# Design review: a minibinder for a putative restriction endonuclease

The target is a putative restriction endonuclease domain-containing protein from Myxococcota.

Target sequence, possibly a single domain: MKIPFQRRPGGRWPGGWWFATEVELELAPDQVFRPDVVGWRRERAPERPSGSPVRIRPDWVCGVLSPDNARNDTVKKMRVYQRCQLPHYWVIDPREETMTVYRWTPEGYLVALRAERGERVRAEPFDAIELQVGVLFGDEREDE

Starting binder sequence: QEEEEEELVRLLLLLLRLLMLAINKFEVEPSDDDDDDDGDDPEDLIVFFIILVIAAAVKLKIIRERERKERERVQ

Folding the sequences together gives this model.
């Protein structure tokens, strides 16, 4: 098994990633976020990001909406993410059973993909693989 | 019971996080195989693992919402 976290020799894997959960991110003064999953491309972070809070801007974040603050929380997060030019932001909505992939542009986040349970998609930045969206919501993965 | 279900999902999340840390720390020596282009890229494996972590987070939030609604009904 090839692990993409190697620096270069065995991996030559372009755009290797560090992934983490339970990470506090401070991306603006006094604004700390704790997304459900985060990722940094190893080419931007040669060492695994560490500390609490982490101040190295991620290259991808994923948030799962909570009933408590779903509407306002996304707006606040997107403003900060837009300002620090965070390339990809995923929003998973358990009530609608959807996923939305936002891609950063200078004019604002573009909806690069919006998909629902039952679809098979290629979601940026991991578009080299096919994702069965229903797996996020409890479906069994189907081989094909 | 709903509390037992939440504890099981929290345990699953913990185990997935521990596995993620192990995968992130584990450096795999080159396989020495010349024919390893059958489409199983290391990134594919890790991304599938990340998808499972997200799915566990979704389930936990669904369980917590159900528990919150039950609490409101009892009041």
């Amino acid at each position: 098994m090839k692990i993409p976290f190697q620096r270069r020799p065995g991996g030559r894997w372009p755009g290797g990633w560090w992934f983490a959960t339970e990470v506090e991110l401070e991306l603006a003064p006094d604004q700390v976020f704790r997304p459900d999953v985060v990722g940094w491309r190893r080419e931007r972070a040669p060492e695994r990001p560490s500390g609490s809070p982490v101040r190295i801007r991620p290259d991808w974040v994923c948030g799962v909406l909570s009933p408590d603050n779903a509407r306002n929380d996304t707006v606040k997060k997107m403003r900060v993410y837009q300002r620090c030019q965070l390339p990809h932001y995923w929003v998973i909505d358990p009530r609608e059973e959807t996923m939305t992939v936002y891609r950063w542009t200078p004019e604002g986040y573009l909806v690069a993909l919006r998909a629902e349970r039952g679809e098979r998609v290629r979601a940026e930045p991991f578009d080299a693989i096919e994702l069965q969206v229903g797996v996020l919501f409890g479906d069994e993965r189907e081989d094909e | 019971q709903e509390e037992e279900e939440e504890e099981l999902v929290r345990l699953l999340l913990l185990l997935l996080r521990l596995l993620m840390l192990a995968i992130n720390k584990f450096e795999v020596e080159p396989s020495d195989d010349d024919d390893d282009d059958d489409g199983d890229d290391p990134e594919d494996l890790i991304v599938f693992f990340i998808i499972l972590v997200i799915a566990a987070a979704v389930k936990l939030k669904i369980i917590r919402e159900r528990e919150r609604k039950e609490r409101e009904r009892v009041q």

All structures and binding effects described here are computed predictions, not measurements.

## The end of helix 1 and the hydrophobic face of helix 2

The first design makes the mutation Pro30Tyr at the end of binder helix 1, where the proline has no lasting contact with the target. It ranks about level with the starting sequence, which remains the current lead. The binder shifts, and the tyrosine only grazes target Lys2 and Trp13, probably burying too little of its ring to matter.

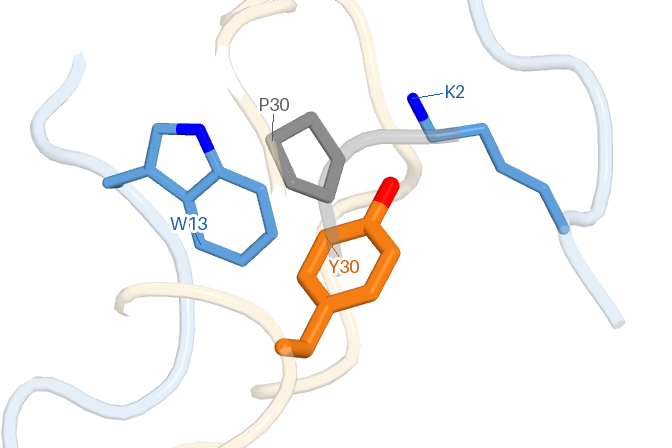
Pro30Tyr near target Lys2 and Trp13, with the old binder overlaid on the new pose, the old side chain in gray, the new one in orange and target residues in blue. The close-ups each come from a single predicted structure, whose polar contacts are dashed; the text counts only contacts that most of the models share.

Phe26Tyr/Val47Thr/Val53Phe alters both helices. Binder Phe26 has no consistent partner, Val47 rests against target Phe126 and Ile129, and Val53 brushes target Thr21 and Val37. This design is expected to be a far weaker binder and is dropped. It cannot be placed reliably on the target, so the cause is uncertain. Threonine may put an unpaired hydroxyl on a hydrophobic patch, or phenylalanine may be too large for position 53, but no mutation can be singled out.

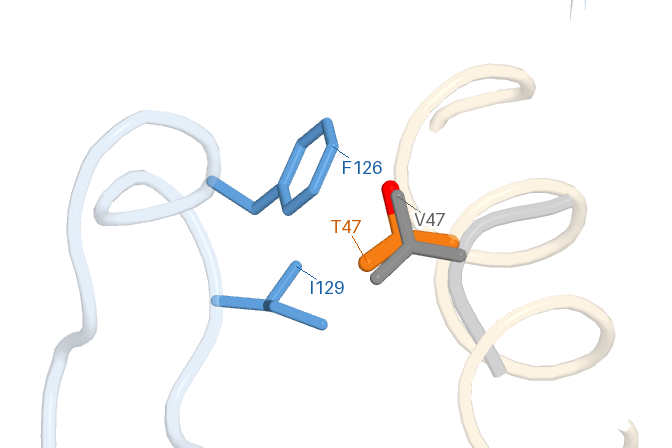
Val47Thr with target Phe126 and Ile129.

In Asn24Val/Pro30His, the binder exchanges an asparagine that hydrogen-bonds to the backbone of target Phe19, along with the unengaged proline. The ranking hardly moves. In a shifted pose, Val24 lightly touches target Arg42 and His30 just reaches target Arg7. The hydrogen bond is gone without apparent cost, which suggests that it contributes little.

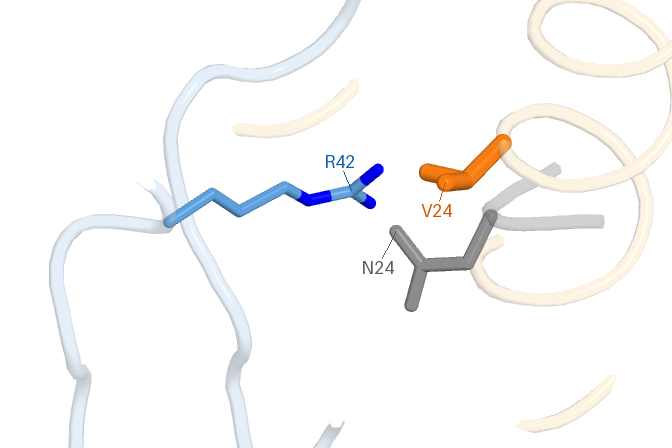
Asn24Val beside target Arg42, with the old binder overlaid on the new pose.

## The polar rim

Ala55Arg replaces a small helix 2 residue that sits against target Leu136. The design is expected to bind about as well as the current lead. The pose adjusts, and the arginine lies along target Val135, Leu136 and Gly138 while hydrogen-bonding to the backbone of Val135 and Asp139. The cost of immobilizing a long side chain and stripping its water may cancel the value of these contacts.

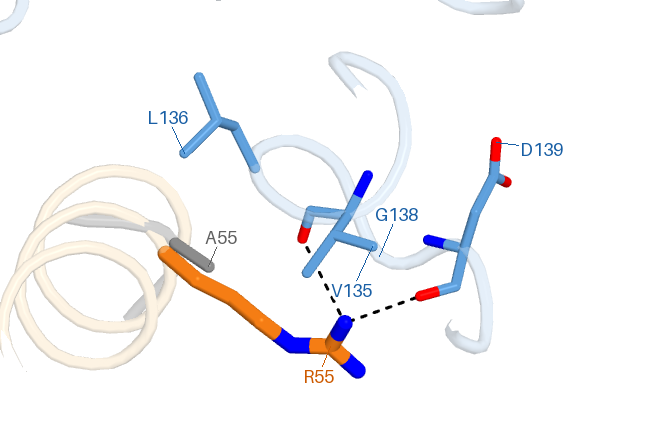
Ala55Arg with target Val135, Leu136, Gly138 and Asp139.

Near the far end of helix 2, Arg68Lys changes the binder residue that forms a salt bridge with target Asp68. It ranks neither better nor worse. The binder moves, and the lysine finds no stable partner. A peripheral ion pair competes with water, which may be why this one seems dispensable.

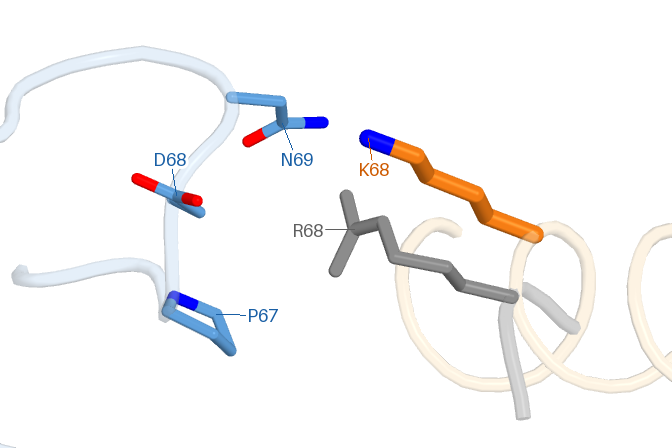
Arg68Lys with target Pro67, Asp68 and Asn69.

Asn24Ser/Leu52Ser/Lys61Val shortens three binder side chains. Asn24 bonds to the backbone of target Phe19, and Leu52 skims target Val135. Lys61 forms a salt bridge with target Asp36 and lies against target Val64, hydrogen-bonding to its backbone. Predicted binding is essentially unchanged. After a shift in pose, Ser24 brushes target Trp18 and Arg48, Ser52 has no regular contact, and Val61 meets target Ser66. Even the well-connected lysine appears replaceable, although the mutations could be offsetting one another.

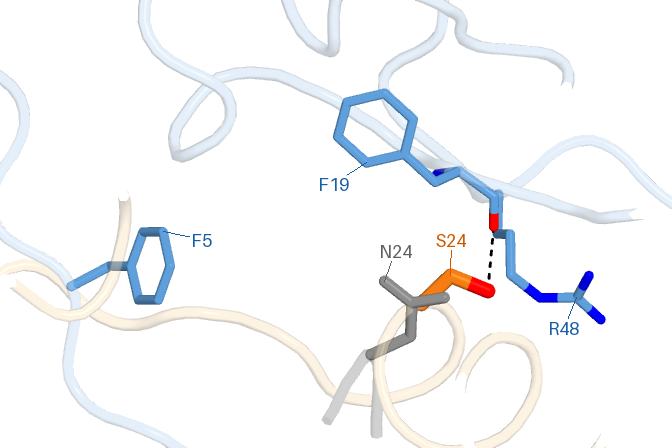
Asn24Ser with target Phe5, Phe19 and Arg48.

Arg17Ala/Glu65Gln removes a charge from each helix. Binder Arg17 leans on target Thr21 and pairs with target Glu22, while binder Glu65 rests on target Pro67. The design ranks alongside the current lead. The pose shifts, with Ala17 losing the arginine's contacts and Gln65 staying on Pro67. Glutamine has nearly the shape of glutamate, which would explain the preserved packing, and the salt bridge to Glu22 does not seem essential.

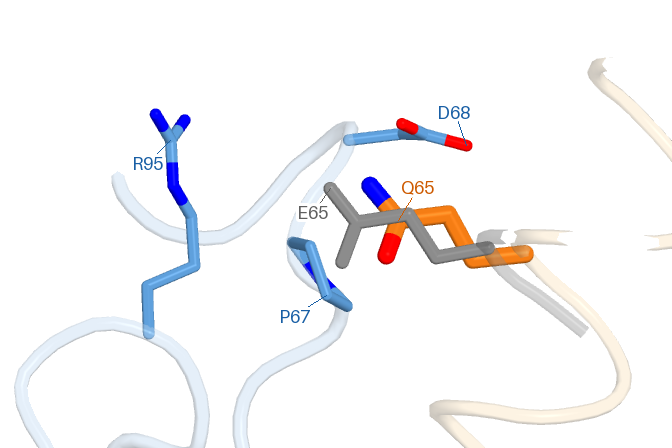
Glu65Gln with target Pro67, Asp68 and Arg95.

## Along helix 2

Phe26Trp/Val47Tyr/Arg68Lys enlarges the unengaged Phe26, puts a ring where Val47 meets target Phe126 and Ile129, and swaps the arginine paired with target Asp68. No real change in rank follows. In the shifted pose, Trp26 still lacks a steady partner, Tyr47 contacts the same residues as the valine, and Lys68 this time keeps the salt bridge. Position 47 apparently has room for an aromatic ring, though tyrosine brings no evident benefit in this combination.

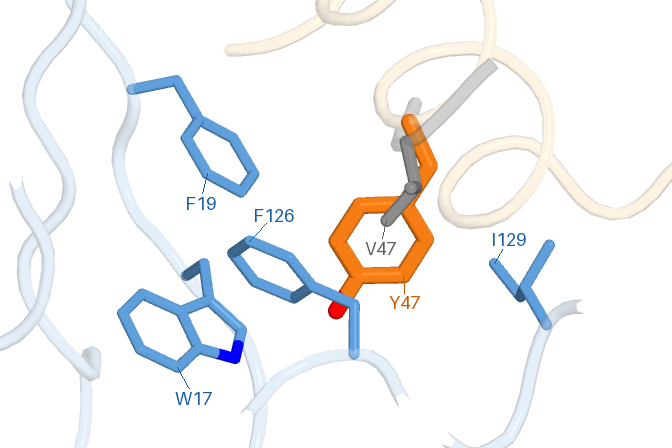
Val47Tyr with target Trp17, Phe19, Phe126 and Ile129.

Arg17Tyr/Ile54Trp/Val58Trp introduces three aromatic residues. Binder Arg17 contacts target Thr21 and Glu22; Ile54 sits among target Trp60, Cys62, Trp90 and Leu136; and Val58 meets target Val64, Pro94 and Phe137. The design ranks far worse, and no trustworthy bound arrangement emerges. The likeliest explanation is that positions 54 and 58 are already closely enclosed, so tryptophans would hold the helix off the surface. The separate effects of the mutations are unknown.

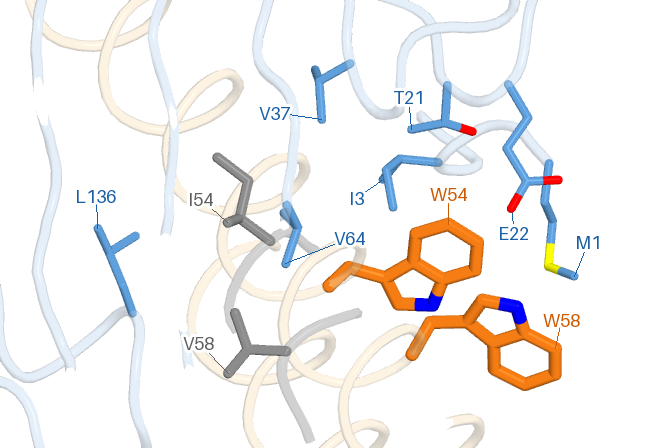
Ile54Trp/Val58Trp with target residues including Thr21, Glu22, Val37, Val64 and Leu136.

Pro42Gln/Arg68Lys changes a proline at the start of helix 2, which makes no sustained contact, and again the arginine that pairs with target Asp68. Expected binding stays much the same, so the starting sequence is still the current lead. The binder repositions, with Gln42 free of the target and Lys68 holding the salt bridge. Neither position gains a partner, which fits the flat result.

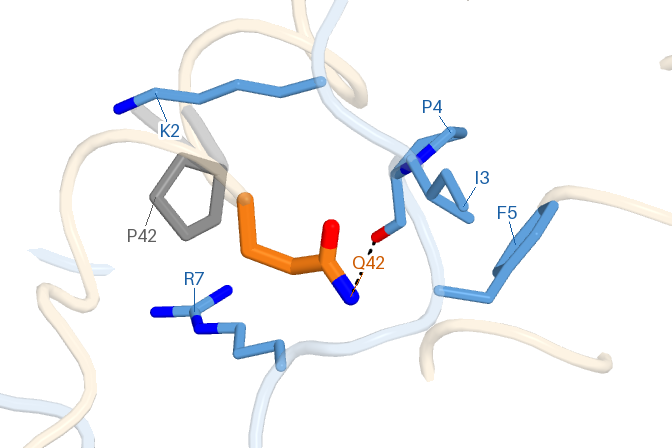
Pro42Gln with target Lys2, Ile3, Pro4, Phe5 and Arg7.

## Around target Val64 and Leu136

Ala57Ile enlarges a helix 2 residue whose methyl group only just reaches target Asp36 and Val64. This design is expected to be a stronger binder and becomes the current lead. The pose shifts, and the isoleucine settles against both target residues. As the only mutation, it earns the credit, probably because its branched hydrocarbon fills space that alanine leaves empty next to the hydrophobic core of the interface.

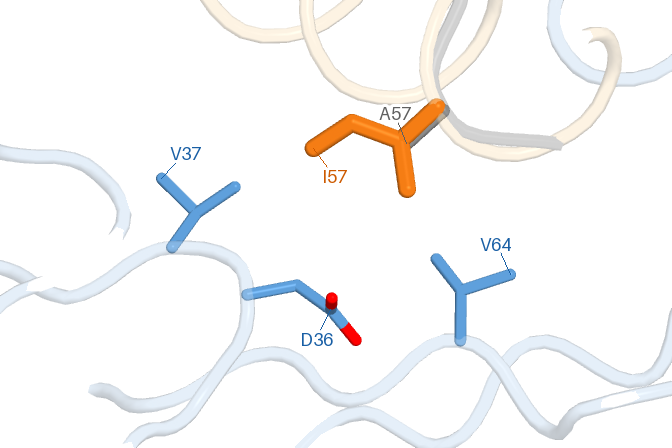
Ala57Ile with target Asp36, Val37 and Val64.

With Ile57 carried forward, Gly39Lys/Ala55Arg changes a binder loop glycine that has no fixed partner and the alanine against target Leu136. It ranks about the same as the current lead. Lys39 stays unengaged, while Arg55 lies along target Val135, Leu136 and Gly138 and bonds to the backbone of Val135, Gly138 and Asp139. These hydrogen bonds may merely replace ones that the target loop otherwise makes with water.

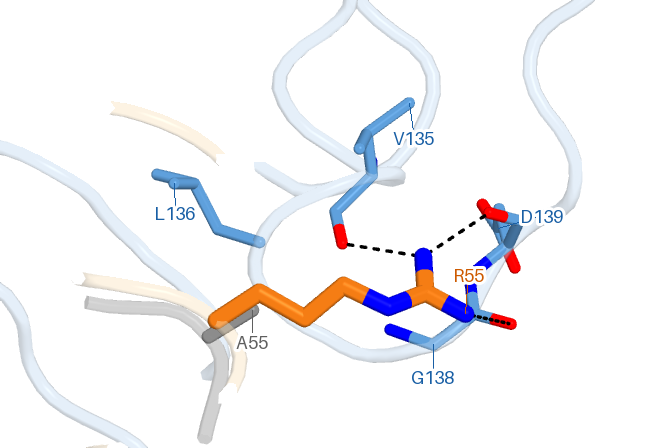
Ala55Arg in the Gly39Lys/Ala55Arg design, with target Val135, Leu136, Gly138 and Asp139.

Ala55Arg/Val58Ile combines the same mutation beside target Leu136 with one extra carbon on the valine that touches target Val64, Pro94 and Phe137. Again, predicted binding holds level. The binder shifts, and Ile58 keeps the valine's partners while adding target Ile92 and Leu136. Arg55 bonds to the backbone of target Val135 and Asp139. Position 58 thus seems to tolerate modest growth, but the contacts do not explain why broader packing brings no gain.

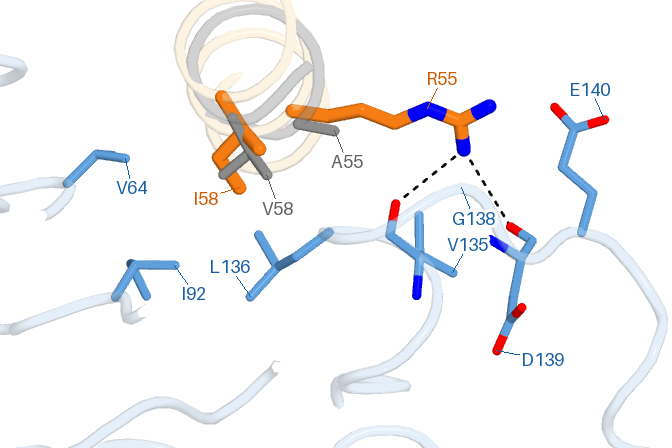
Ala55Arg/Val58Ile with target residues including Val64, Ile92, Val135, Leu136 and Asp139.

Next, Ala55Arg is made alone on the Ile57 background, where the alanine still touches target Leu136. The design ties approximately with the current lead and is not kept. The pose moves, the arginine repeats its backbone bonds to target Val135 and Asp139, and binder Arg17 gains packing against target Glu22. By itself, Arg55 looks well accommodated but neutral on both backgrounds.

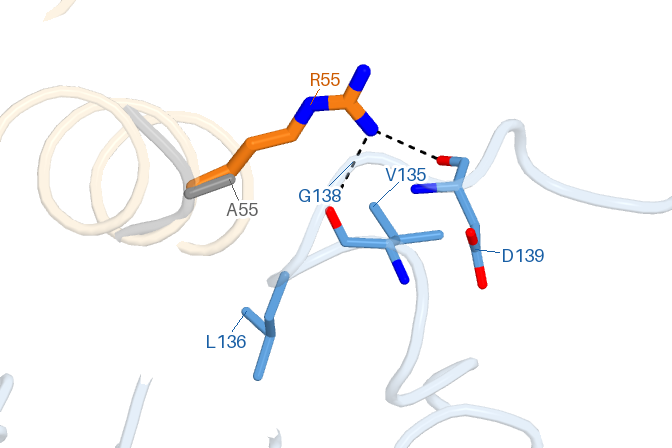
Ala55Arg on the Ile57 background, with target Val135, Leu136, Gly138 and Asp139.

## The aromatic patch and its surroundings

Leu16Lys/Val47Phe/Ala55Arg changes a helix 1 leucine with no persistent contact, the valine on target Phe126 and Ile129, and the alanine on target Leu136. It ranks better and takes over as the current lead, with all three mutations retained.

In the new pose, Lys16 lies against target Thr21 and Glu22 and forms a salt bridge with the glutamate. Phe47 keeps the valine's partners and also reaches target Trp13, while Arg55 makes its familiar contacts. Elsewhere, binder Glu43 picks up target Pro14, but binder Met20, Asp44 and Ile50 lose touch with target Ala20, Ile129 and Trp60, respectively. Since Arg55 alone is neutral, the gain probably involves Lys16, Phe47 or both. Phenylalanine offers this greasy patch a broad surface without the hydroxyl of threonine or tyrosine, though none of these three is tested alone.

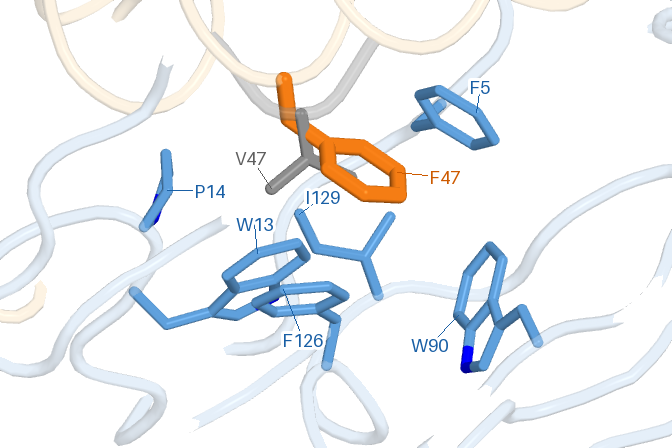
Val47Phe with target Phe5, Trp13, Pro14, Trp90, Phe126 and Ile129.

Pro30Tyr/Ile50Leu revisits the unengaged proline and reshapes a helix 2 isoleucine that now rests only on target Phe19. The result is expected to be a stronger binder, and it becomes the current lead.

Tyr30 lies against target Arg12 and hydrogen-bonds to the backbone of target Trp13. Leu50 contacts target Phe19, Trp60 and Phe126. Binder Met20 also gains target Arg48, and the backbone of binder Ile23 bonds to target Arg42. In exchange, binder Glu27 leaves target Trp18, and binder Glu43 and Ile46 leave target Pro14. Leucine branches farther from the backbone than isoleucine and may fit better among the aromatic rings. Pro30Tyr is neutral on the starting sequence but makes fuller contacts here, so either mutation or both could be responsible.

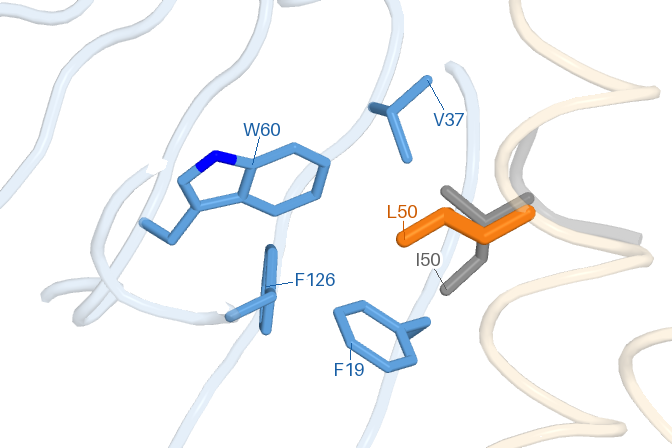
Ile50Leu with target Phe19, Val37, Trp60 and Phe126.

Met20Phe/Asp40Glu replaces the methionine lying against target Arg48 and a binder loop aspartate with no regular partner. The ranking is practically unmoved, and neither mutation is adopted. Phe20 takes over the contact with Arg48, and Glu40 only grazes target Lys2 and Ile3. One hydrophobic side chain seems to stand in for another, with little added by the loop.

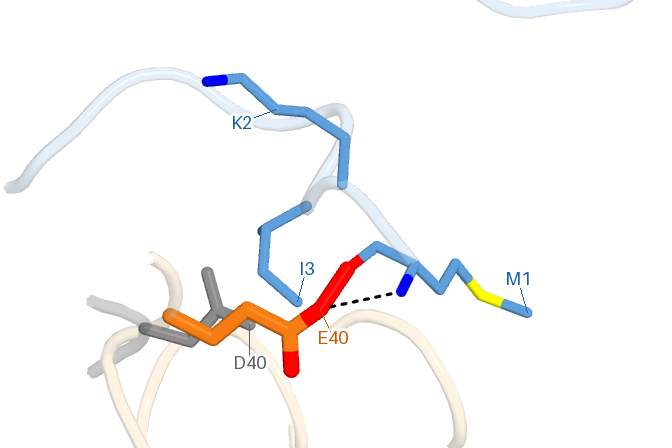
Asp40Glu with target Met1, Lys2 and Ile3.

## The whole interface

The best design overall is Leu16Lys/Pro30Tyr/Val47Phe/Ile50Leu/Ala55Arg/Ala57Ile. It ranks far better than the starting sequence, and its interface is predicted with confidence.

Final binder sequence: QEEEEEELVRLLLLLKRLLMLAINKFEVEYSDDDDDDDGDDPEDLIFFFLILVIRAIVKLKIIRERERKERERVQ

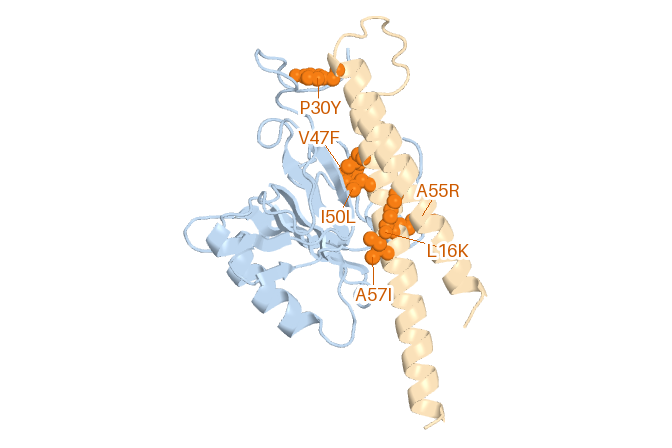
The whole final complex, with the target in pale blue, the binder in pale orange and side chains that differ from the start as orange spheres.

The predictions favor a closely fitted hydrophobic stripe along binder helix 2. At one end, Ile46, Phe47 and Leu50 cover the patch formed by target Phe19, Trp60, Phe126 and Ile129. In the middle, Ile51 and Ile54 meet target Trp60, Cys62, Leu131 and Leu136. Farther along, Ile57, Val58 and Ile62 cover target Val64, Pro94 and Phe137. The clearest single preference is isoleucine over alanine at 57. Phenylalanine at 47 and leucine at 50 are favored as parts of combinations, while medium-sized aliphatic residues appear to suit 54 and 58.

Binder helix 1 extends the interface, with Ile23 on target Trp18 and Phe19, Glu27 paired with target Arg42, Tyr30 at target Arg12 and Trp13, and Lys16 on target Thr21. The tyrosine and lysine are likewise supported only in combination. Polar contacts at the rim seem more negotiable: designs that lose them at binder positions 17, 24, 61 or 68, or simply add them at 55, rank about the same. Designs with mutations in or beside the binder loop, at 39, 40 and 42, show no predicted gain.

The combinations to avoid are Arg17Tyr/Ile54Trp/Val58Trp and Phe26Tyr/Val47Thr/Val53Phe, where the likely liabilities are large rings at 53, 54 or 58 and a small polar residue at 47. On this target, the predictions favor filling gaps with nonpolar side chains of suitable size while keeping already enclosed positions compact.